User: How can an antibody grip a site that mixes helical side chains, acidic groups and exposed loop backbone? The target is a lysozyme inhibitor LprI family protein from Xanthomonas.

Target: MDLATTAQSNACWTKEVAQSQAHLNDYLQAARTRALTDFGLSADAFDAAQAAWRTYSERQCGNVRVLWGTASVALAKAASCRVDLNDQRSHDLWKSYLTYADRTPSIMPEPALRSGK

Starting Fv: VH: EVQLQESGPSLVKPSQTLSLTCSVTGDSVTRGLWSWIRKFPGNKLEYMGYINTDGETGYHPSLKSRISITRDTSKNQYYLQLNSVTTEDTATYYCARNPPHYWGQGTSVTVSS VL: DIVLTQSPATLSVTPGDSVSLSCRASQSVIPFLHWYQQKSHESPRLLIKYANTRVSGIPSRFSGSGSGTDFTLSINSVETEDFGMYFCQQTYSFPYTFGGGTKLEIK

Folding the sequences together gives this model.
């Protein structure tokens, strides 16, 4: 059977999750810095919101894993969930903290959303 | 537009407390990050500390034992208090909003006997 | 503390020259690096925010660039009103710090 194909798929998703997490970490650090320095938001307020998002995202993708149960694609579905939530969070942080009210180019590039839906 | 204006004594004796006021118009001191910055003779700038939206403060480590930043939201003012001054505290003091896009005009403070 | 090292300390030029001022950070601060001009008896004026964004009202001859630890303020065709002190500042990590400044003076 196709163990090499399964191993290749898992390695690809591991890389995709890692890339989406690194991307989110970049936007998170920049957003946090601007929240504190320009908007005067407390570190506790920013960090609490991020912690709540992390808890939500872990539970949501955990549920997606359970939904697919023993299906061979269950790991891929959970990984796709993780990537989608990471990318959406990067975009939300960018929009909230790393843009200007006018048309001035944003502080960091607009992060791509994987689904254009 | 935001405007900031420093006020306070121009001369303070060593070991006394330096107290400065920043009066703000055009925005509330409860929004943003409000800072004190000083410029020493010789053109060295030092970011002394800030007060944020929640009233939380951050202080430069070298000043932590003798600096206090407070605010009065009803007057739309915030304050610098620097205890136990020495001649090395002689500087021009600025209030500013971060990143400092809006600066006060600055007030020169000399610490001398 | 993040140390910002500005060079040169003094830059002597003739109006019309194009110049570059350097700011080097002891660690990455991108994009939280800002450039100020301070003329005699004035408060600092923000020129460039977030490494490369010119503040409204600042002439287009001013531009900022940089990555990681190395940042540059460029002035294309210096005018007589441009002479004075230039400071970089990082707001990446508290305590926020300034560079030692570059004096731009007429040759």
């Amino acid at each position: 059977m196709d163990l090499a194909t399964t191993a290749q798929s898992n390695a690809c998703w591991t890389k995709e999750v890692a890339q989406s997490q690194a991307h989110l970490n970049d936007y998170l650090q920049a957003a946090r810095t601007r929240a504190l320095t320009d908007f005067g938001l407390s570190a506790d307020a920013f960090d609490a919101a991020q912690a709540a998002w992390r808890t939500y995202s872990e539970r949501q993708c955990g549920n997606v894993r359970v939904l697919w149960g023993t299906a061979s694609v269950a790991l891929a579905k959970a990984a796709s969930c993780r990537v989608d939530l990471n990318d959406q969070r990067s975009h939300d942080l960018w929009k909230s903290y790393l843009t200007y009210a006018d048309r001035t180019p944003s502080i960091m590039p607009e992060p791509a959303l994987r689904s254009g839906k | 537009e935001v405007q900031l204006q420093e006020s306070g004594p121009s001369l303070v004796k060593p070991s006394q407390t330096l107290s400065l006021t920043c009066s703000v118009t055009g925005d509330s001191v409860t929004r943003g990050l409000w800072s004190w910055i000083r410029k020493f003779p010789g053109n060295k700038l030092e970011y002394m500390g800030y007060i944020n939206t929640d009233g939380e403060t951050g202080y430069h480590p070298s000043l932590k034992s003798r600096i206090s930043i407070t605010r009065d939201t009803s007057k739309n003012q915030y304050y610098l208090q620097l205890n136990s001054v020495t001649t090395e505290d002689t500087a021009t003091y600025y209030c500013a909003r971060n990143p400092p896009h809006y600066w006060g005009q600055g007030t020169s403070v000399t610490v001398s006997s | 503390d993040i140390v910002l090292t500005q060079s040169p300390a003094t830059l002597s030029v003739t109006p019309g020259d194009s110049v570059s001022l350097s700011c080097r950070a002891s660690q990455s601060v991108i994009p939280f690096l800002h450039w100020y001009q301070q003329k005699s008896h004035e408060s600092p004026r923000l020129l460039i925010k977030y490494a490369n964004t010119r503040v409204s009202g600042i002439p287009s001859r001013f531009s900022g660039s940089g990555s990681g630890t190395d940042f540059t303020l460029s002035i294309n065709s210096v005018e007589t009103e441009d002479f004075g002190m230039y400071f970089c500042q990082q707001t990446y990590s508290f305590p926020y710090t300034f560079g030692g400044g570059t004096k731009l003076e007429i040759k």

Model: It needs to pair polar groups while covering nonpolar surface. All structures and outcomes here are computed, not measured. HC and LC mark the antibody's heavy and light chains, each numbered sequentially; unmarked residues are the target's.

User: Does HC G32Y + HC L33A + HC T53Y + LC Y92F bind more or less avidly than the start?

Model: Far less avidly, by prediction, and no reliable pose emerges. Originally, HC G32, HC L33 and HC T53 sit around G40, while LC Y92 hydrogen-bonds to Q29. Two new rings may crowd the G40 loop, but no single substitution can be blamed.

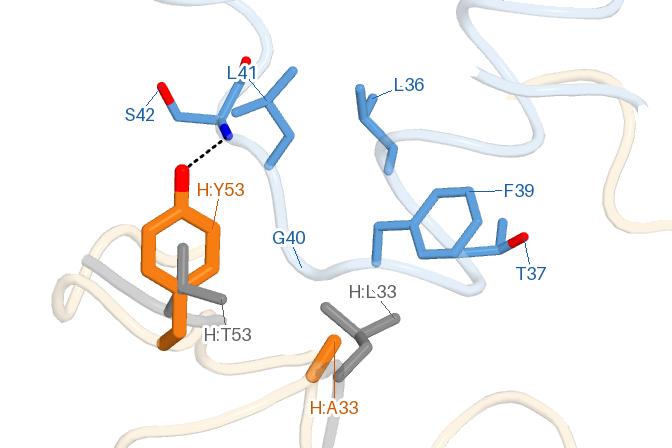
HC T53Y and HC L33A near T37, G40 and S42, with old side chains gray, new ones orange and target residues blue. Dashes in these pictures mark polar contacts in a single prediction; the text goes by what most predictions agree on, which may be fewer bonds.

User: Which way does binding move with HC T53S + HC D54S + LC F32W?

Model: Predicted binding barely moves, so the start stays. HC S53 keeps both hydrogen bonds to G40, and LC W32 covers A30, T33 and R34 as phenylalanine does. HC S54 gives up the bond to S42, and LC Y92 loses its packing on Q29, at no evident net cost.

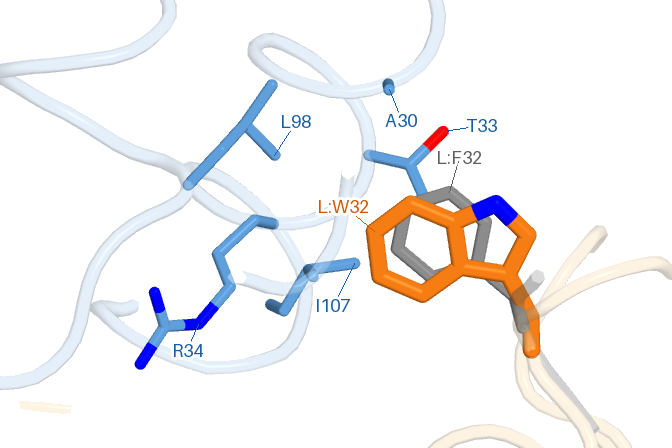
LC F32W beside A30, T33 and R34.

User: Does HC G32F + LC Y50F weaken the interaction?

Model: Yes, severely in the model, leaving no trustworthy pose. LC F50 lacks the hydroxyl that bonds to D38, and HC F32 puts a ring where glycine just grazes D38, F39 and G40. Either could be responsible.

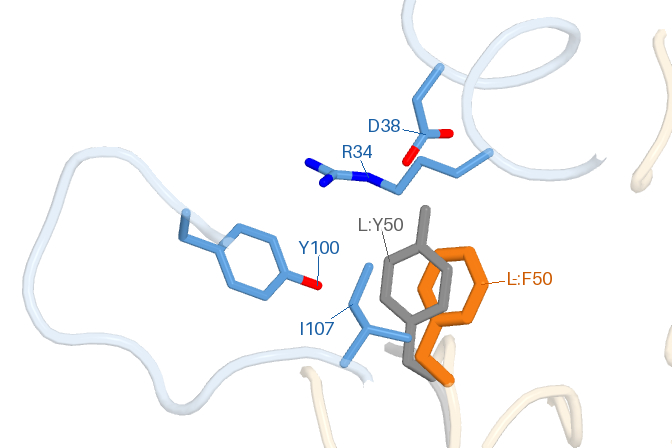
LC Y50F near D38, Y100 and I107.

User: Is HC T53M + HC D54Q + LC Y50H a weaker or stronger partner?

Model: Stronger, the prediction says, making it the best design so far. LC H50 in CDR-L2 hydrogen-bonds to both D38 and Y100, where tyrosine bonds only to D38; its compact ring offers two polar nitrogens. In CDR-H2, HC M53 trades a side-chain bond to G40 for packing, and HC Q54 lies against S42 and bonds to its backbone. LC T53 also gains contact with Y100, and LC T91 with T37. The credit cannot be divided.

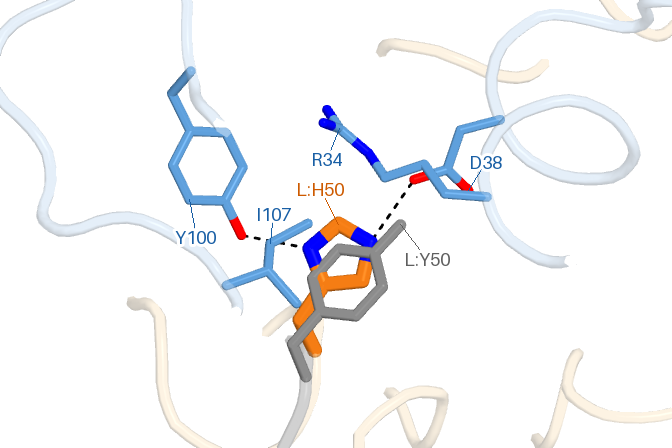
LC Y50H with D38, Y100 and I107.

User: Will HC L33K + LC F32D + LC K49I engage the target more strongly?

Model: No, it is expected to engage far less strongly and has no dependable pose. Charges replace nonpolar contacts on T37 and G40 and along the A30–R34 helix, where burial is probably costly. The framework lysine against Y100 goes too.

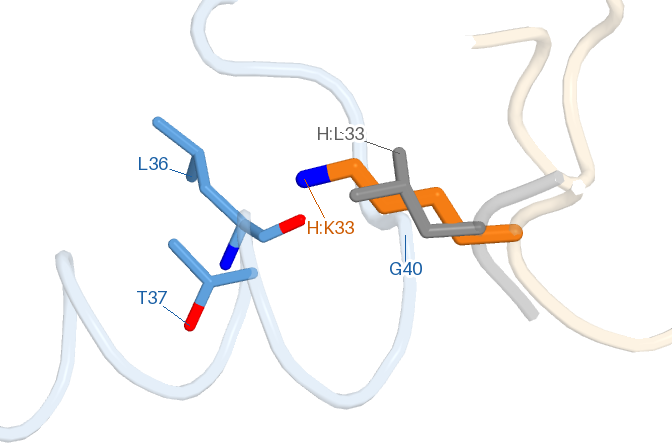
HC L33K, overlaid on the earlier pose, near L36, T37 and G40.

User: Does the antibody bind better with HC N52D + LC F32W?

Model: No, computed binding is much worse, and the pose is uncertain. The tryptophan is tolerated in an earlier mutant, so suspicion leans toward HC D52, which brings negative charge to the asparagine's place against G40.

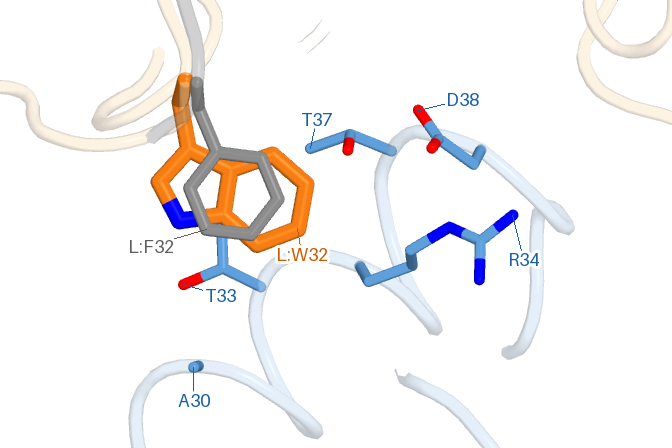
LC F32W, overlaid on the earlier pose, beside A30, T33 and R34.

User: Is HC P100G + LC I30L more or less avid?

Model: More avid, as modelled, and it becomes the best design so far. Neither position touches the target steadily before or after, but HC N98 gains a hydrogen bond to the T37 backbone. Glycine may let CDR-H3 settle differently, though that is an inference.

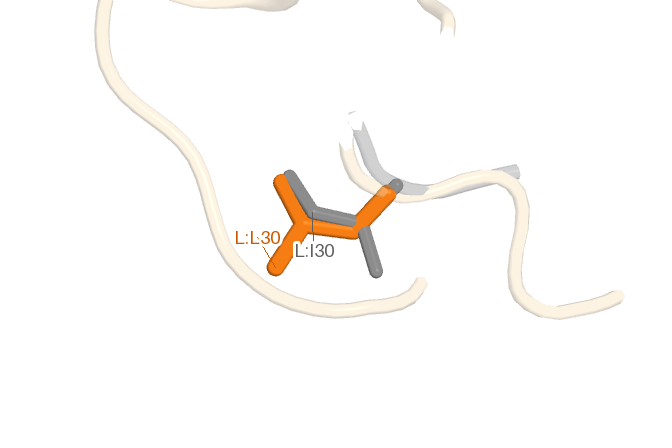
LC I30L, with no target residue close enough to draw.

User: In which direction does HC M53S + HC G58N + LC H50Y shift binding?

Model: Sharply downward, in the prediction. LC Y50 keeps D38 but loses Y100, while HC S53 swaps packing on G40 for a hydrogen bond. HC N58, like the glycine, makes no steady contact. The HC N98 bond also disappears, as does packing by HC Q54 on S42 and LC T53 on Y100. The losses seem to spread across both chains.

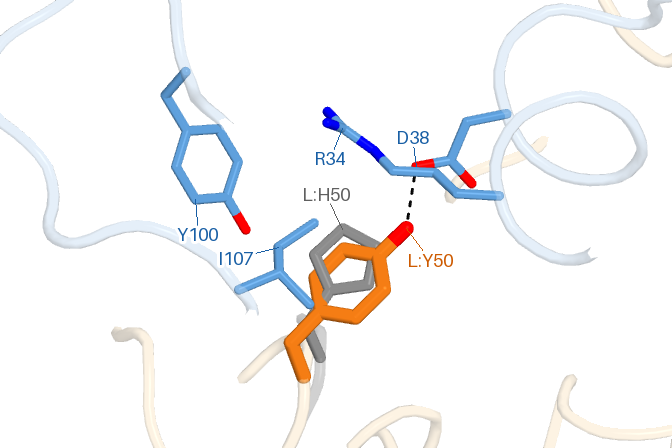
LC H50Y near D38, Y100 and I107.

User: Does HC M53V + HC H101D + LC P31V + LC Y92S weaken the interaction?

Model: No, the modelled interaction tightens, and this is now the best design so far. HC V53 preserves the backbone bond and packing at G40, and HC position 101 remains out of steady contact. LC V31 only brushes I107, which proline rests against, and LC S92 gives up Q29 and skims T33. The HC N98 bond goes too. These contacts do not explain the gain.

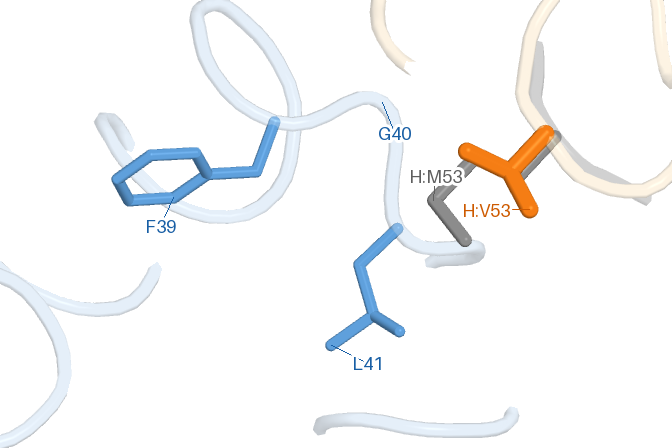
HC M53V beside F39, G40 and L41.

User: Is HC L33D + LC H50R + LC T53N + LC T91V a stronger or weaker partner?

Model: Much weaker, it appears from the model, with no convincing pose. Aspartate replaces the leucine on T37 and G40, and valine alters another T37 contact. Both residues now hydrogen-bonding to Y100, LC H50 and LC T53, change as well. Arginine could in principle pair with D38, but does not rescue this combination.

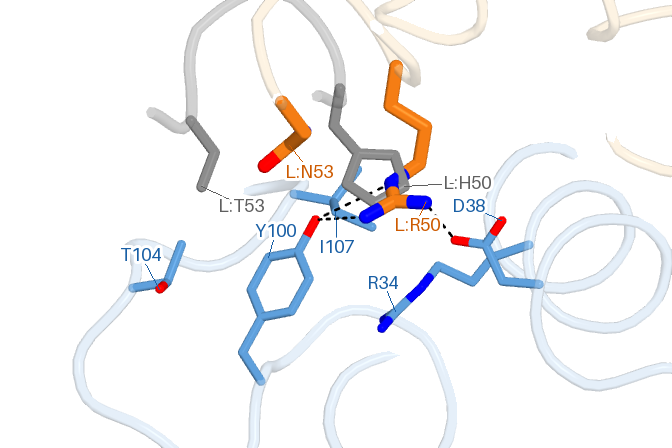
LC H50R and LC T53N near D38, Y100 and I107.

User: Will HC L33I + LC L30A + LC H50Y + LC Y96S engage more strongly?

Model: No, far less strongly by prediction, without a settled pose. LC L30, which by now rests on Q29, shrinks, and the histidine bridging D38 and Y100 goes. Both HC L33 and LC Y96 pack on T37, so reshaping one and truncating the other plausibly loosens that hold.

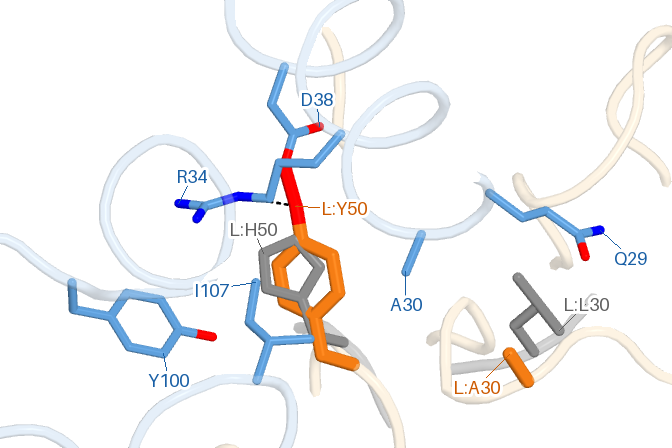
LC H50Y and LC L30A, with Q29, D38 and Y100.

User: Is binding better with HC G32S + HC N52R + LC Y96Q?

Model: No, it is predicted to be far worse. HC R52 reaches beyond the asparagine's G40 contact to bond with the L36 and L41 backbones, and HC N98 regains T37. But LC Q96 scarcely meets T37, and HC Q54 stops packing on S42. HC S32 grazes the target as glycine does. The added hydrogen bonds apparently cannot offset lost packing or the cost of accommodating arginine.

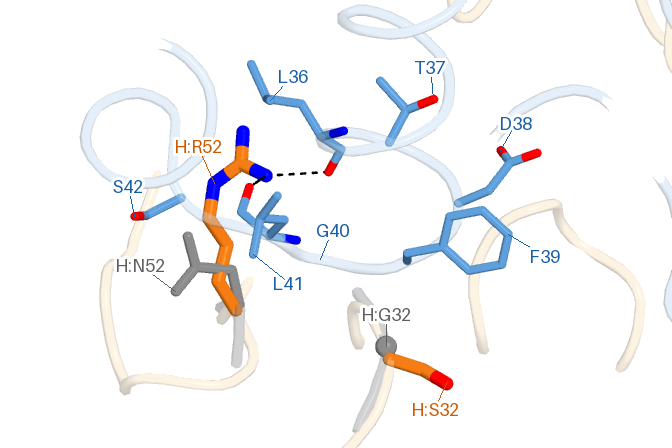
HC N52R and HC G32S near L36, G40 and L41.

User: Does HC V53F + LC H50E + LC T53Y + LC Y96L bind more or less avidly?

Model: Much less avidly, the model suggests, and no credible pose forms. Glutamate would face the like charge of D38, new rings arrive at the G40 and Y100 contacts, and T37 loses its aromatic partner. Any of these could contribute.

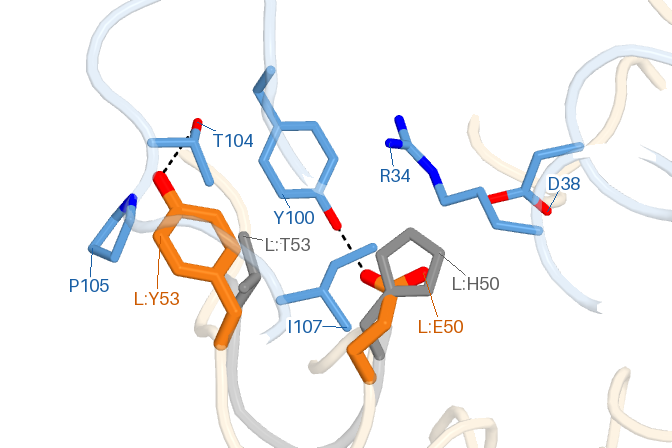
LC H50E and LC T53Y near D38, Y100 and T104.

User: Which way does HC V53F + HC E56W + LC K49G take binding?

Model: Steeply down, as computed, with the pose unresolved. Replacing HC E56 removes a like charge near D44, but tryptophan is bulky, and glycine strips the LC K49 contact from Y100. Every mutant with an aromatic ring at HC position 53 fares badly, though always alongside other substitutions.

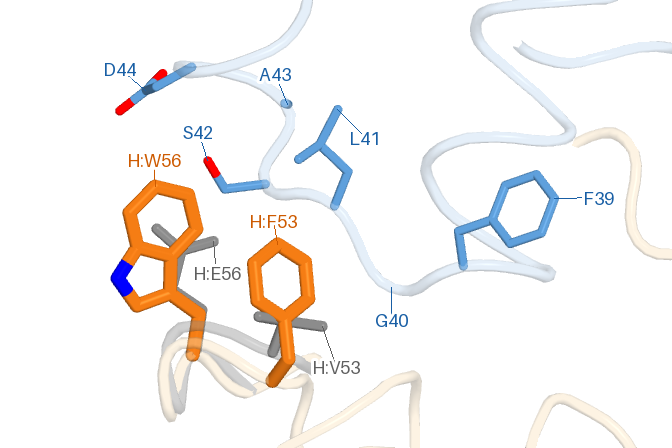
HC V53F and HC E56W, overlaid on the earlier pose, near G40, S42 and D44.

User: Does HC G32P + LC L30D weaken the interaction?

Model: Yes, greatly, according to the prediction. HC P32 still just skims D38, F39 and G40, but may constrain CDR-H1. LC D30 loses the leucine's contact with Q29. Packing by HC Q54 on S42 and the LC T53 bond to Y100 also vanish.

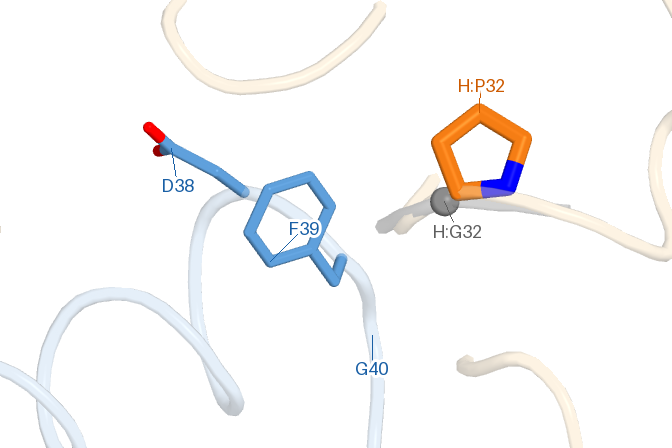
HC G32P beside D38, F39 and G40.

User: Which design is best overall, and what does this target want?

Model: The best carries HC T53V + HC D54Q + HC P100G + HC H101D + LC I30L + LC P31V + LC Y50H + LC Y92S. It is predicted to bind far better than the start, with a confidently modelled interface.

Final Fv: VH: EVQLQESGPSLVKPSQTLSLTCSVTGDSVTRGLWSWIRKFPGNKLEYMGYINVQGETGYHPSLKSRISITRDTSKNQYYLQLNSVTTEDTATYYCARNPGDYWGQGTSVTVSS VL: DIVLTQSPATLSVTPGDSVSLSCRASQSVLVFLHWYQQKSHESPRLLIKHANTRVSGIPSRFSGSGSGTDFTLSINSVETEDFGMYFCQQTSSFPYTFGGGTKLEIK

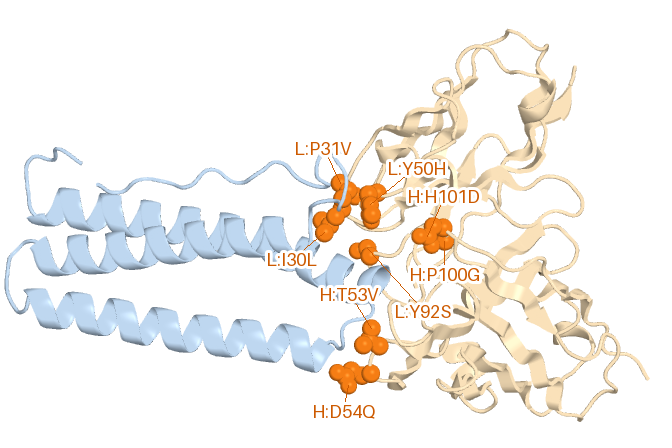
The final complex, target pale blue and antibody pale orange, with changed side chains as orange spheres.

The predictions favor histidine at LC 50 bridging D38 and Y100, supported by LC T53 and LC K49 on Y100 and HC P99 on D38. Along the helix they favor uncharged packing: LC L30 on Q29, an aromatic at LC 32 over A30, T33 and R34, and HC L33, LC T91 and LC Y96 around T37. The G40 loop suits neutral HC N52, a backbone hydrogen bond from a nonaromatic HC 53 such as valine, and HC Q54 against S42.

They disfavor replacing HC G32, adding charge at HC 33, HC 52, LC 30, LC 32 or LC 50, and removing the LC Y96 ring. Every mutant combines substitutions, so these preferences remain inferences.